Shaping a minibinder for a Herbaspirillum DUF4304 protein

A phenylalanine sits on a loop beside an aspartate in our target, a DUF4304 domain-containing protein from Herbaspirillum, placing an aromatic ring next to a negative charge. All structures and binding changes here are computed predictions, unconfirmed by measurement.

The target sequence: MIEKTKFKKIFGEVFSGSGFAKKGQRWLLPGKDAIVVVNLQKSDFAEKFYVNIGIWLRALGESEFPQENHCQIQVRLGSLFAEHVSLIDKACSLELAEQSDIDELLTILRERLVPFCRLSLTLEGLRQHAEAKLFVGALIFKQARDLLEIA

The starting 75-residue minibinder: DEQELIIRALKLYLKRRRENGPDDDDDPDSPFGPYNEYDIEQAQRILNALERGDLDVSGVVDNIPDLEDFIEEVQ

Computed backbone of the complex, before any changes:
């Protein structure tokens, strides 16, 4: 069990320590071909958060601080790293999470998500992610599919 | 078909979220504000894109909170 404010603080410290810029409740990493956006989305139906990742492709439009839900590529952390989905769901459930769940989530964020975000800043990196099947559970607009050469 | 089912679920989702307004457990520090505007905007943008043919259905359920409950309801 964890307080909402404490969870948000711990979550945000990963991204502040990894070079993301905070804009409101979003963490942004601007790059050559894309801007990566990470946010928390609260469930209306339970005391839990969803970790969302948006990727805004600069070739498809101009935006400086895109909202995650406006990005041409959108994916949840649990869909991105499906082998960890049960842990991610538990760690993000404010009433159920134990400290060890949160510690494991932080490890995933630092060791898997942040490198994913950094590689996502170029079209080549995004194409490598697509080749690695990381976008299977992602929401991808057709113009983005064309740019990434996804069938 | 699956796309028609998801479109129906999104329309119900939007109707319910607009009728009910923000959650009474309002947190001013919420990344989605004291209001459900983020969720409504997300669902509306996805619905419009599906209807325009700019987005296929893959990934929609995984990216809208609790949409599965509305899919079950419209079946």
């Amino acid at each position: 069990m964890i307080e909402k404010t404490k969870f948000k603080k711990i979550f945000g410290e990963v991204f502040s320590g990894s070079g993301f810029a905070k804009k409101g409740q979003r963490w942004l990493l601007p790059g050559k071909d894309a801007i990566v956006v990470v946010n928390l989305q609260k469930s209306d139906f339970a005391e839990k958060f969803y970790v969302n990742i948006g990727i805004w492709l600069r070739a498809l439009g101009e935006s400086e601080f895109p909202q995650e839900n406006h990005c041409q590529i959108q994916v949840r952390l649990g869909s991105l790293f499906a082998e960890h989905v049960s842990l991610i769901d538990k760690a993000c459930s404010l009433e159920l999470a134990e400290q060890s769940d949160i510690d494991e989530l932080l490890t995933i964020l630092r060791e898997r998500l942040v490198p994913f975000c950094r590689l996502s800043l170029t079209l080549e990196g995004l194409r490598q992610h697509a080749e690695a099947k990381l976008f299977v559970g992602a929401l991808i607009f057709k113009q983005a599919r064309d740019l990434l050469e996804i069938a | 078909d699956e796309q028609e089912l998801i479109i129906r679920a999104l329309k119900l989702y939007l109707k319910r979220r607009r009728e009910n307004g923000p959650d009474d457990d309002d947190d001013p520090d919420s990344p989605f504000g004291p209001y459900n505007e983020y969720d409504i905007e997300q669902a509306q943008r996805i619905l419009n894109a599906l209807e325009r043919g700019d987005l296929d259905v893959s990934g929609v359920v995984d990216n809208i909170p609790d949409l599965e409950d509305f899919i079950e309801e419209v079946q």

Each mutant is compared with the parent, the best design so far. Substitutions are always in the binder.

We begin with arginine in place of Tyr35, leucine in place of Asp54 and aspartate in place of Pro65. Tyr35 has no steady contact, Asp54 pairs backbones with target Lys142, and Pro65 rests against target Tyr50 and Arg76. In the prediction, this mutant seems to bind more strongly than the parent. Loop residue Asp65 hydrogen-bonds to target Ser43 and Tyr50, which proline's side chain cannot do. That may explain the gain, but no substitution is isolated. All three carry forward.

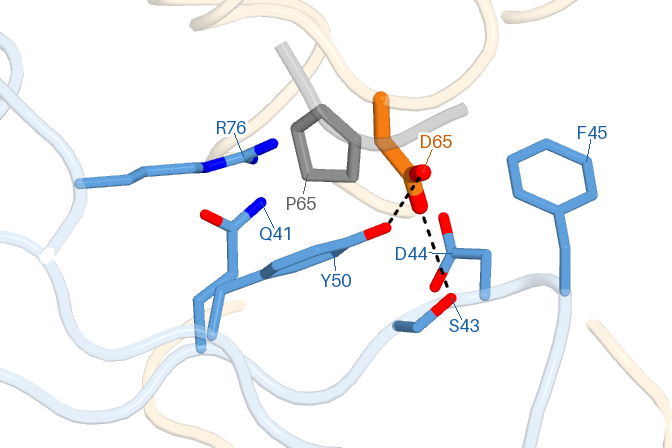
Aspartate in place of Pro65 near target Ser43, Phe45 and Tyr50, with the old side chain gray, the new orange and target residues blue. Each close-up shows one of several predicted models, with close polar atoms joined by dashes; the discussion ignores those that don't recur across predictions.

Next come asparagine for Asp29, proline for Glu41 and glutamate for Asp62. Asp29 forms a salt bridge with target Lys8, Glu41 hydrogen-bonds to target His70, and the Asp62 backbone bonds to target Arg76. With these introduced, the modelled complex is far weaker. No reliable pose emerges. Proline lacks a backbone amide hydrogen and may disrupt the binder's second helix.

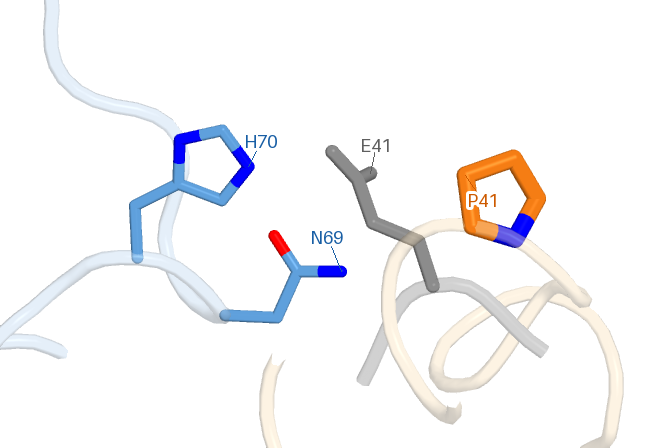
Proline in place of Glu41, overlaid on the parent's pose near target Asn69 and His70.

Histidine now replaces Gln42, a second-helix residue that leans on target Asn69 and hydrogen-bonds to target Gln74. Predicted affinity goes down sharply. Histidine keeps the packing but loses the bond, and contacts with target Lys8, Gln25 and Gln41 disappear elsewhere. The ring may fit poorly in this particular parent.

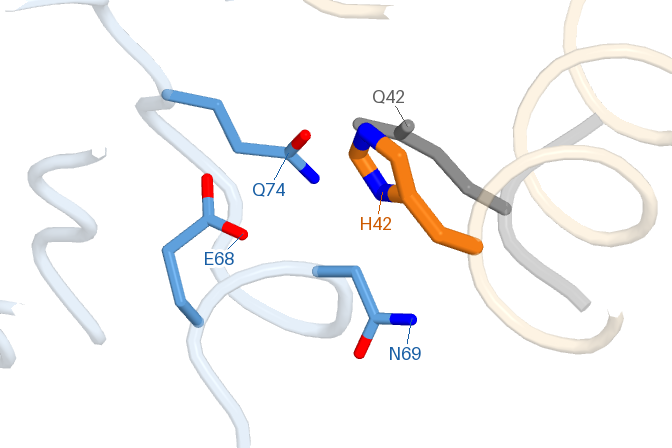
Histidine in place of Gln42, near target Asn69 and Gln74.

Arginine takes the place of Phe32, a loop residue without a steady partner. Computed affinity probably stays level with the parent's. Arg32 bonds to the backbone of target Lys42 and forms a salt bridge with target Asp44, but the cost of shedding water may cancel those gains.

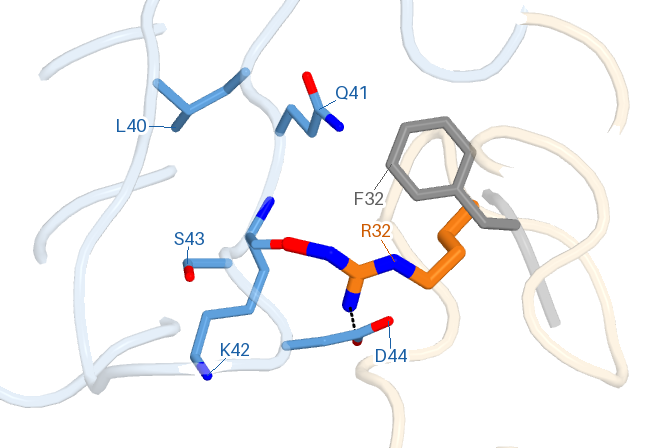
Arginine in place of Phe32, near target Lys42 and Asp44.

Another mutant has glutamate for Asp27, leucine for Tyr38 and asparagine for Gln42. Asp27 pairs with target Lys8, Tyr38 hydrogen-bonds to target Asn39, Glu68 and Asn69, and Gln42 reaches target Gln74. The thing to know is that the combination greatly weakens the predicted interaction. The binder cannot be placed with confidence. Losing the tyrosine hydroxyl and shortening the glutamine plausibly dismantles a polar network.

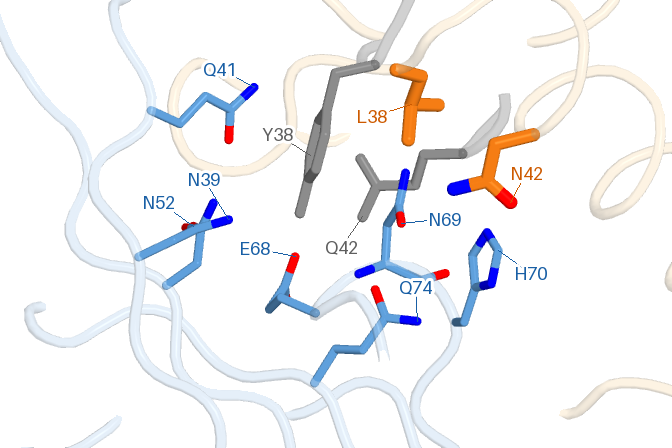
Leucine for Tyr38 and asparagine for Gln42, overlaid on the parent's pose near target Asn39, Glu68 and Gln74.

Now asparagine replaces the unengaged Phe32, proline replaces Glu41 and leucine replaces Gln42, changing the partners of target His70 and Gln74. This mutant is predicted to bind far less strongly. Its pose is uncertain. Proline in the helix is again a suspect, as is leucine's nonpolar side chain.

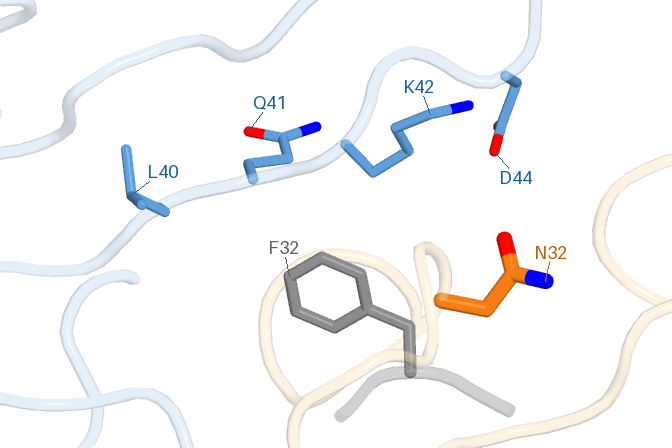
Asparagine in place of Phe32, near target Lys42 and Asp44.

Glycine goes in place of Asp66, a loop residue lying against target Phe45. The modelled complex is tighter. Gly66 only grazes that ring, and binder Tyr38 loses a bond to the target Asn69 backbone, so contacts do not explain the gain. Removing a charge near target Asp44, or freeing the backbone beside binder Asp65, may help. This mutant becomes the parent.

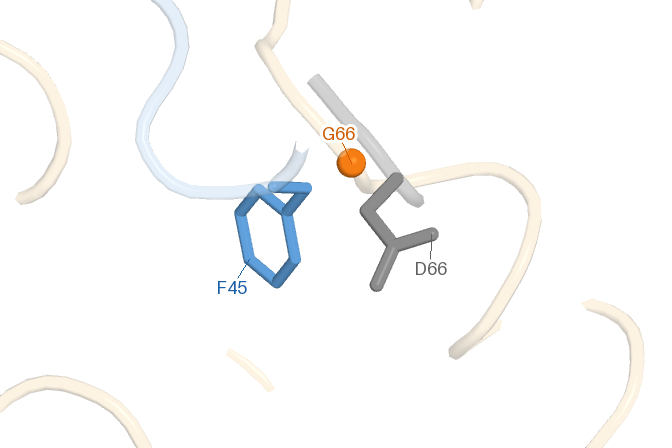
Glycine in place of Asp66, beside target Phe45.

Tyrosine replaces Phe70, which meets target Phe45 from the third helix. Predicted affinity stays about the same. Tyr70 holds no steady contact, and the salt bridge from binder Asp56 to target Arg145 lapses, suggesting that neither contact is essential.

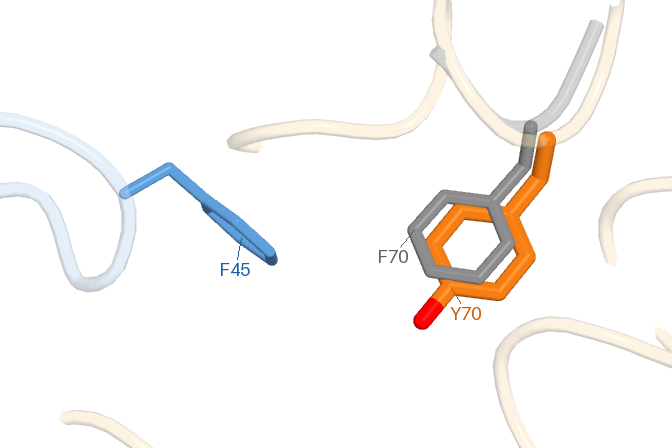
Tyrosine in place of Phe70, near target Phe45.

Lysines replace Leu54 and Leu55, and histidine replaces Asn63. Leu54 pairs backbones with target Lys142, Leu55 covers target Leu139 and Phe141, and Asn63 also touches that leucine. Computed affinity probably sinks far below the parent's. The lysines keep these contacts, and His63 adds others, including a bond to target Glu68. Positive charge against a hydrophobic patch, near target Lys142 and Arg145, may outweigh them, though histidine could share the blame.

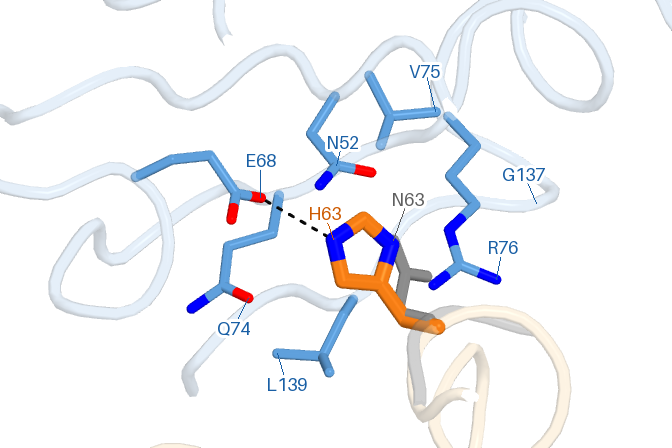
Histidine in place of Asn63, near target Glu68, Arg76 and Leu139.

Glutamate alone replaces Asp62, whose backbone bonds to target Arg76. This leaves the predicted interaction essentially alone. The bond persists, as a backbone contact can when the side chain changes. The result also points away from this substitution as the cause of the earlier triple mutant's loss.

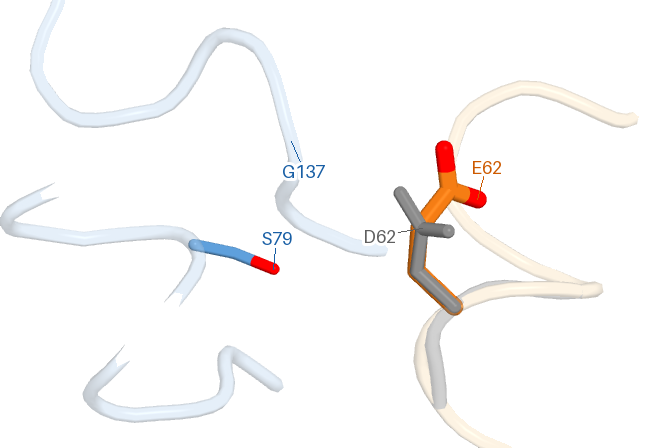
Glutamate in place of Asp62, near target Ser79 and Gly137.

Methionine takes the place of Val60, a loop residue just brushing target Leu139. In the model, the mutant seems to bind less strongly. Met60 makes fuller contact with that leucine, so packing does not explain the loss. Perhaps the longer side chain strains the loop.

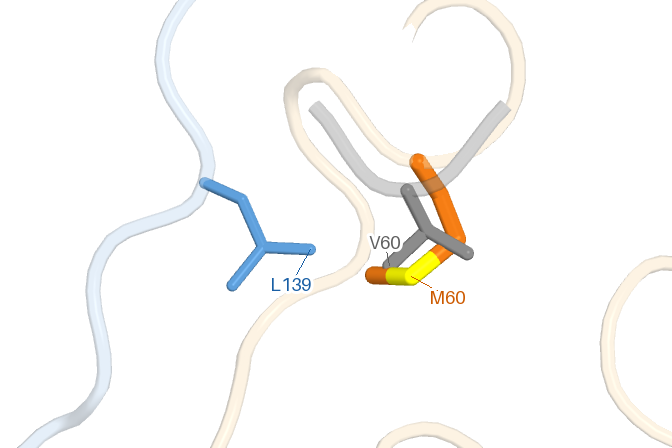
Methionine in place of Val60, beside target Leu139.

Next are lysine for Arg17, arginine for Phe32 and histidine for Gln42. In this parent, Arg17 engages target Asp44 and Phe45, Phe32 touches target Arg26 and Gln67, and Gln42 bonds to target Gln74. With these introduced, the computed complex is about as tight. Lys17 keeps the salt bridge to Asp44, Arg32 finds no steady partner, and His42 now retains the Gln74 bond. Preserving those polar links may be enough.

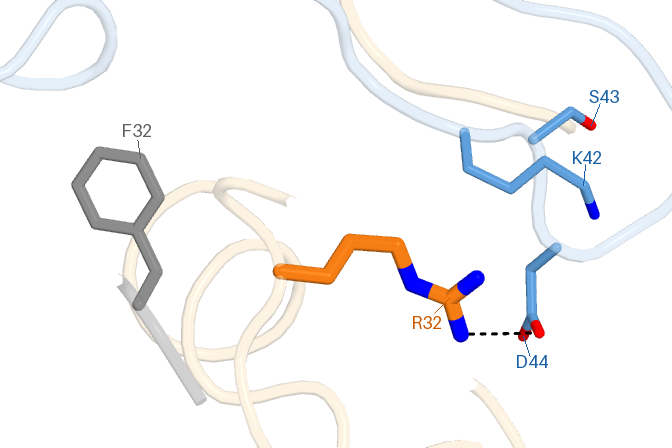
Arginine in place of Phe32 near target Lys42 and Asp44, with the parent overlaid on the new pose.

Histidine by itself replaces Gln42, the partner of target Asn69 and Gln74, now in the parent carrying Gly66. Predicted affinity holds roughly steady. Both contacts survive, whereas the Gln74 bond breaks in the earlier parent. Tolerance for histidine may depend on whether the surrounding structure lets it make that bond.

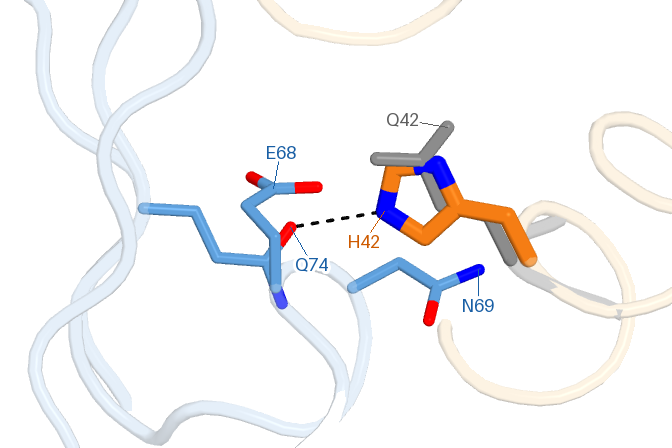
Histidine in place of Gln42, near target Glu68, Asn69 and Gln74.

Another mutant has histidine for Arg17, aspartate for Glu41 and leucine for Asn63, whose partners include target Asp44, His70 and Leu139, respectively. Modelled affinity probably falls far below the parent's. The binder sits differently: His17 loses steady contact, Asp41 pairs with target Arg76, and Leu63 meets target Gly137. Disturbing several anchors together may cause the shift.

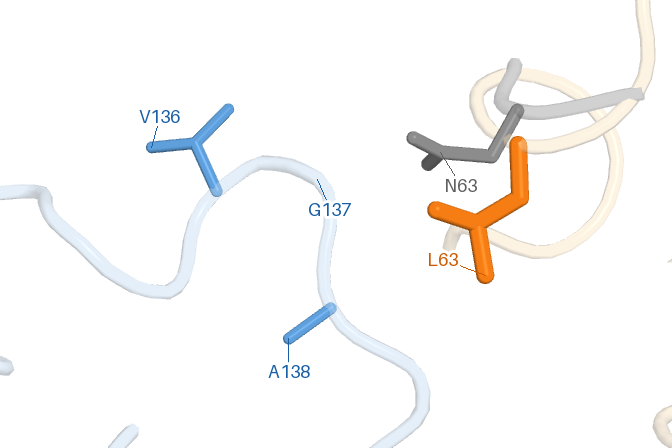
Leucine in place of Asn63 near target Gly137, with the parent overlaid on the new pose.

Glutamate replaces the unengaged Asp25, aspartate replaces Glu41 at target His70, and asparagine replaces Asp62 at target Arg76. Together they leave the predicted interaction much as it is. Asp41 still hydrogen-bonds to that histidine and Asn62 keeps the backbone bond, so the shorter acid can apparently serve at position 41.

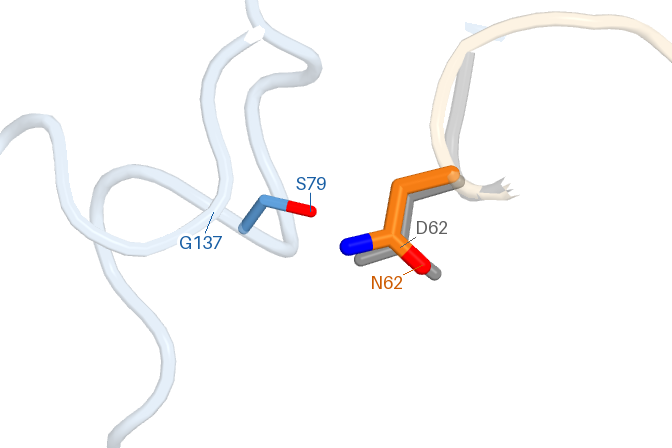
Asparagine in place of Asp62, near target Ser79 and Gly137.

Now aspartate replaces Gln42, isoleucine replaces Leu54 and glutamate replaces Asp65. The old residues bond respectively to target Gln74, target Lys142, and target Ser43, Asp44 and Tyr50. This mutant is expected to bind less strongly. Asp42 hardly reaches its partners, Ile54 adds contact with target Phe141, and Glu65 keeps its bonds but brings its charge near target Asp44. Short reach and repulsion are both plausible causes.

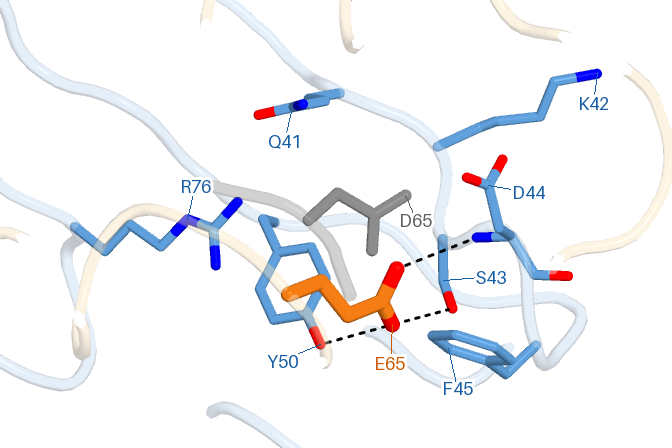
Glutamate in place of Asp65, near target Ser43, Asp44 and Tyr50.

Lysine replaces Gln3, which has no steady contact, leucine replaces Asn36, which skims target Asp44, and histidine replaces Gln42 at target Asn69 and Gln74. The modelled complex is about as tight as the parent's. His42 again keeps both contacts, while Lys3 and Leu36 probably remain too peripheral to matter.

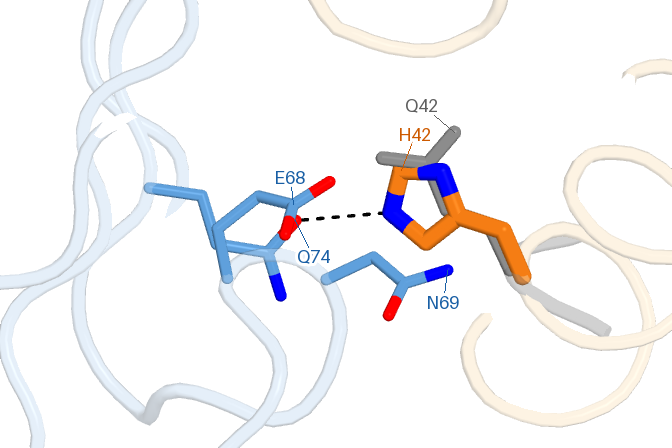
Histidine in place of Gln42, beside target Asn69 and Gln74.

The best design is therefore the parent carrying Arg35, Leu54, Asp65 and Gly66. It is predicted to bind far better than the starting design, with a confidently modelled interface.

Its sequence: DEQELIIRALKLYLKRRRENGPDDDDDPDSPFGPRNEYDIEQAQRILNALERGLLDVSGVVDNIDGLEDFIEEVQ

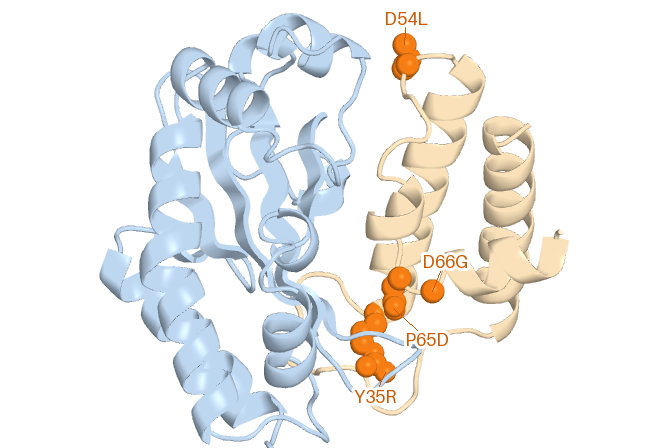
The final complex, with the target pale blue, the binder pale orange and substituted side chains as orange spheres.

For this target, the predictions favor an unbroken second helix presenting hydrogen-bonding side chains: tyrosine at 38 for target Asn39 and Glu68, an acid at 41 for target His70, and glutamine at 42 for target Gln74, with histidine tolerated in some backgrounds. Nonpolar binder residues Ile46, Ala49 and Leu55 cover target Leu139 and Phe141, while binder positions 54 and 62 contribute mainly backbone bonds. Around target Asp44 and Phe45, the favored binder has a positive residue at 17, aspartate at 65 reaching target Ser43 and Tyr50, and glycine at 66.

The predictions disfavor methionine at binder position 60. With less certainty, because these substitutions come in combinations, they also argue against proline at 41, leucine at 38, short or nonpolar side chains at 42, and lysines beside the hydrophobic patch.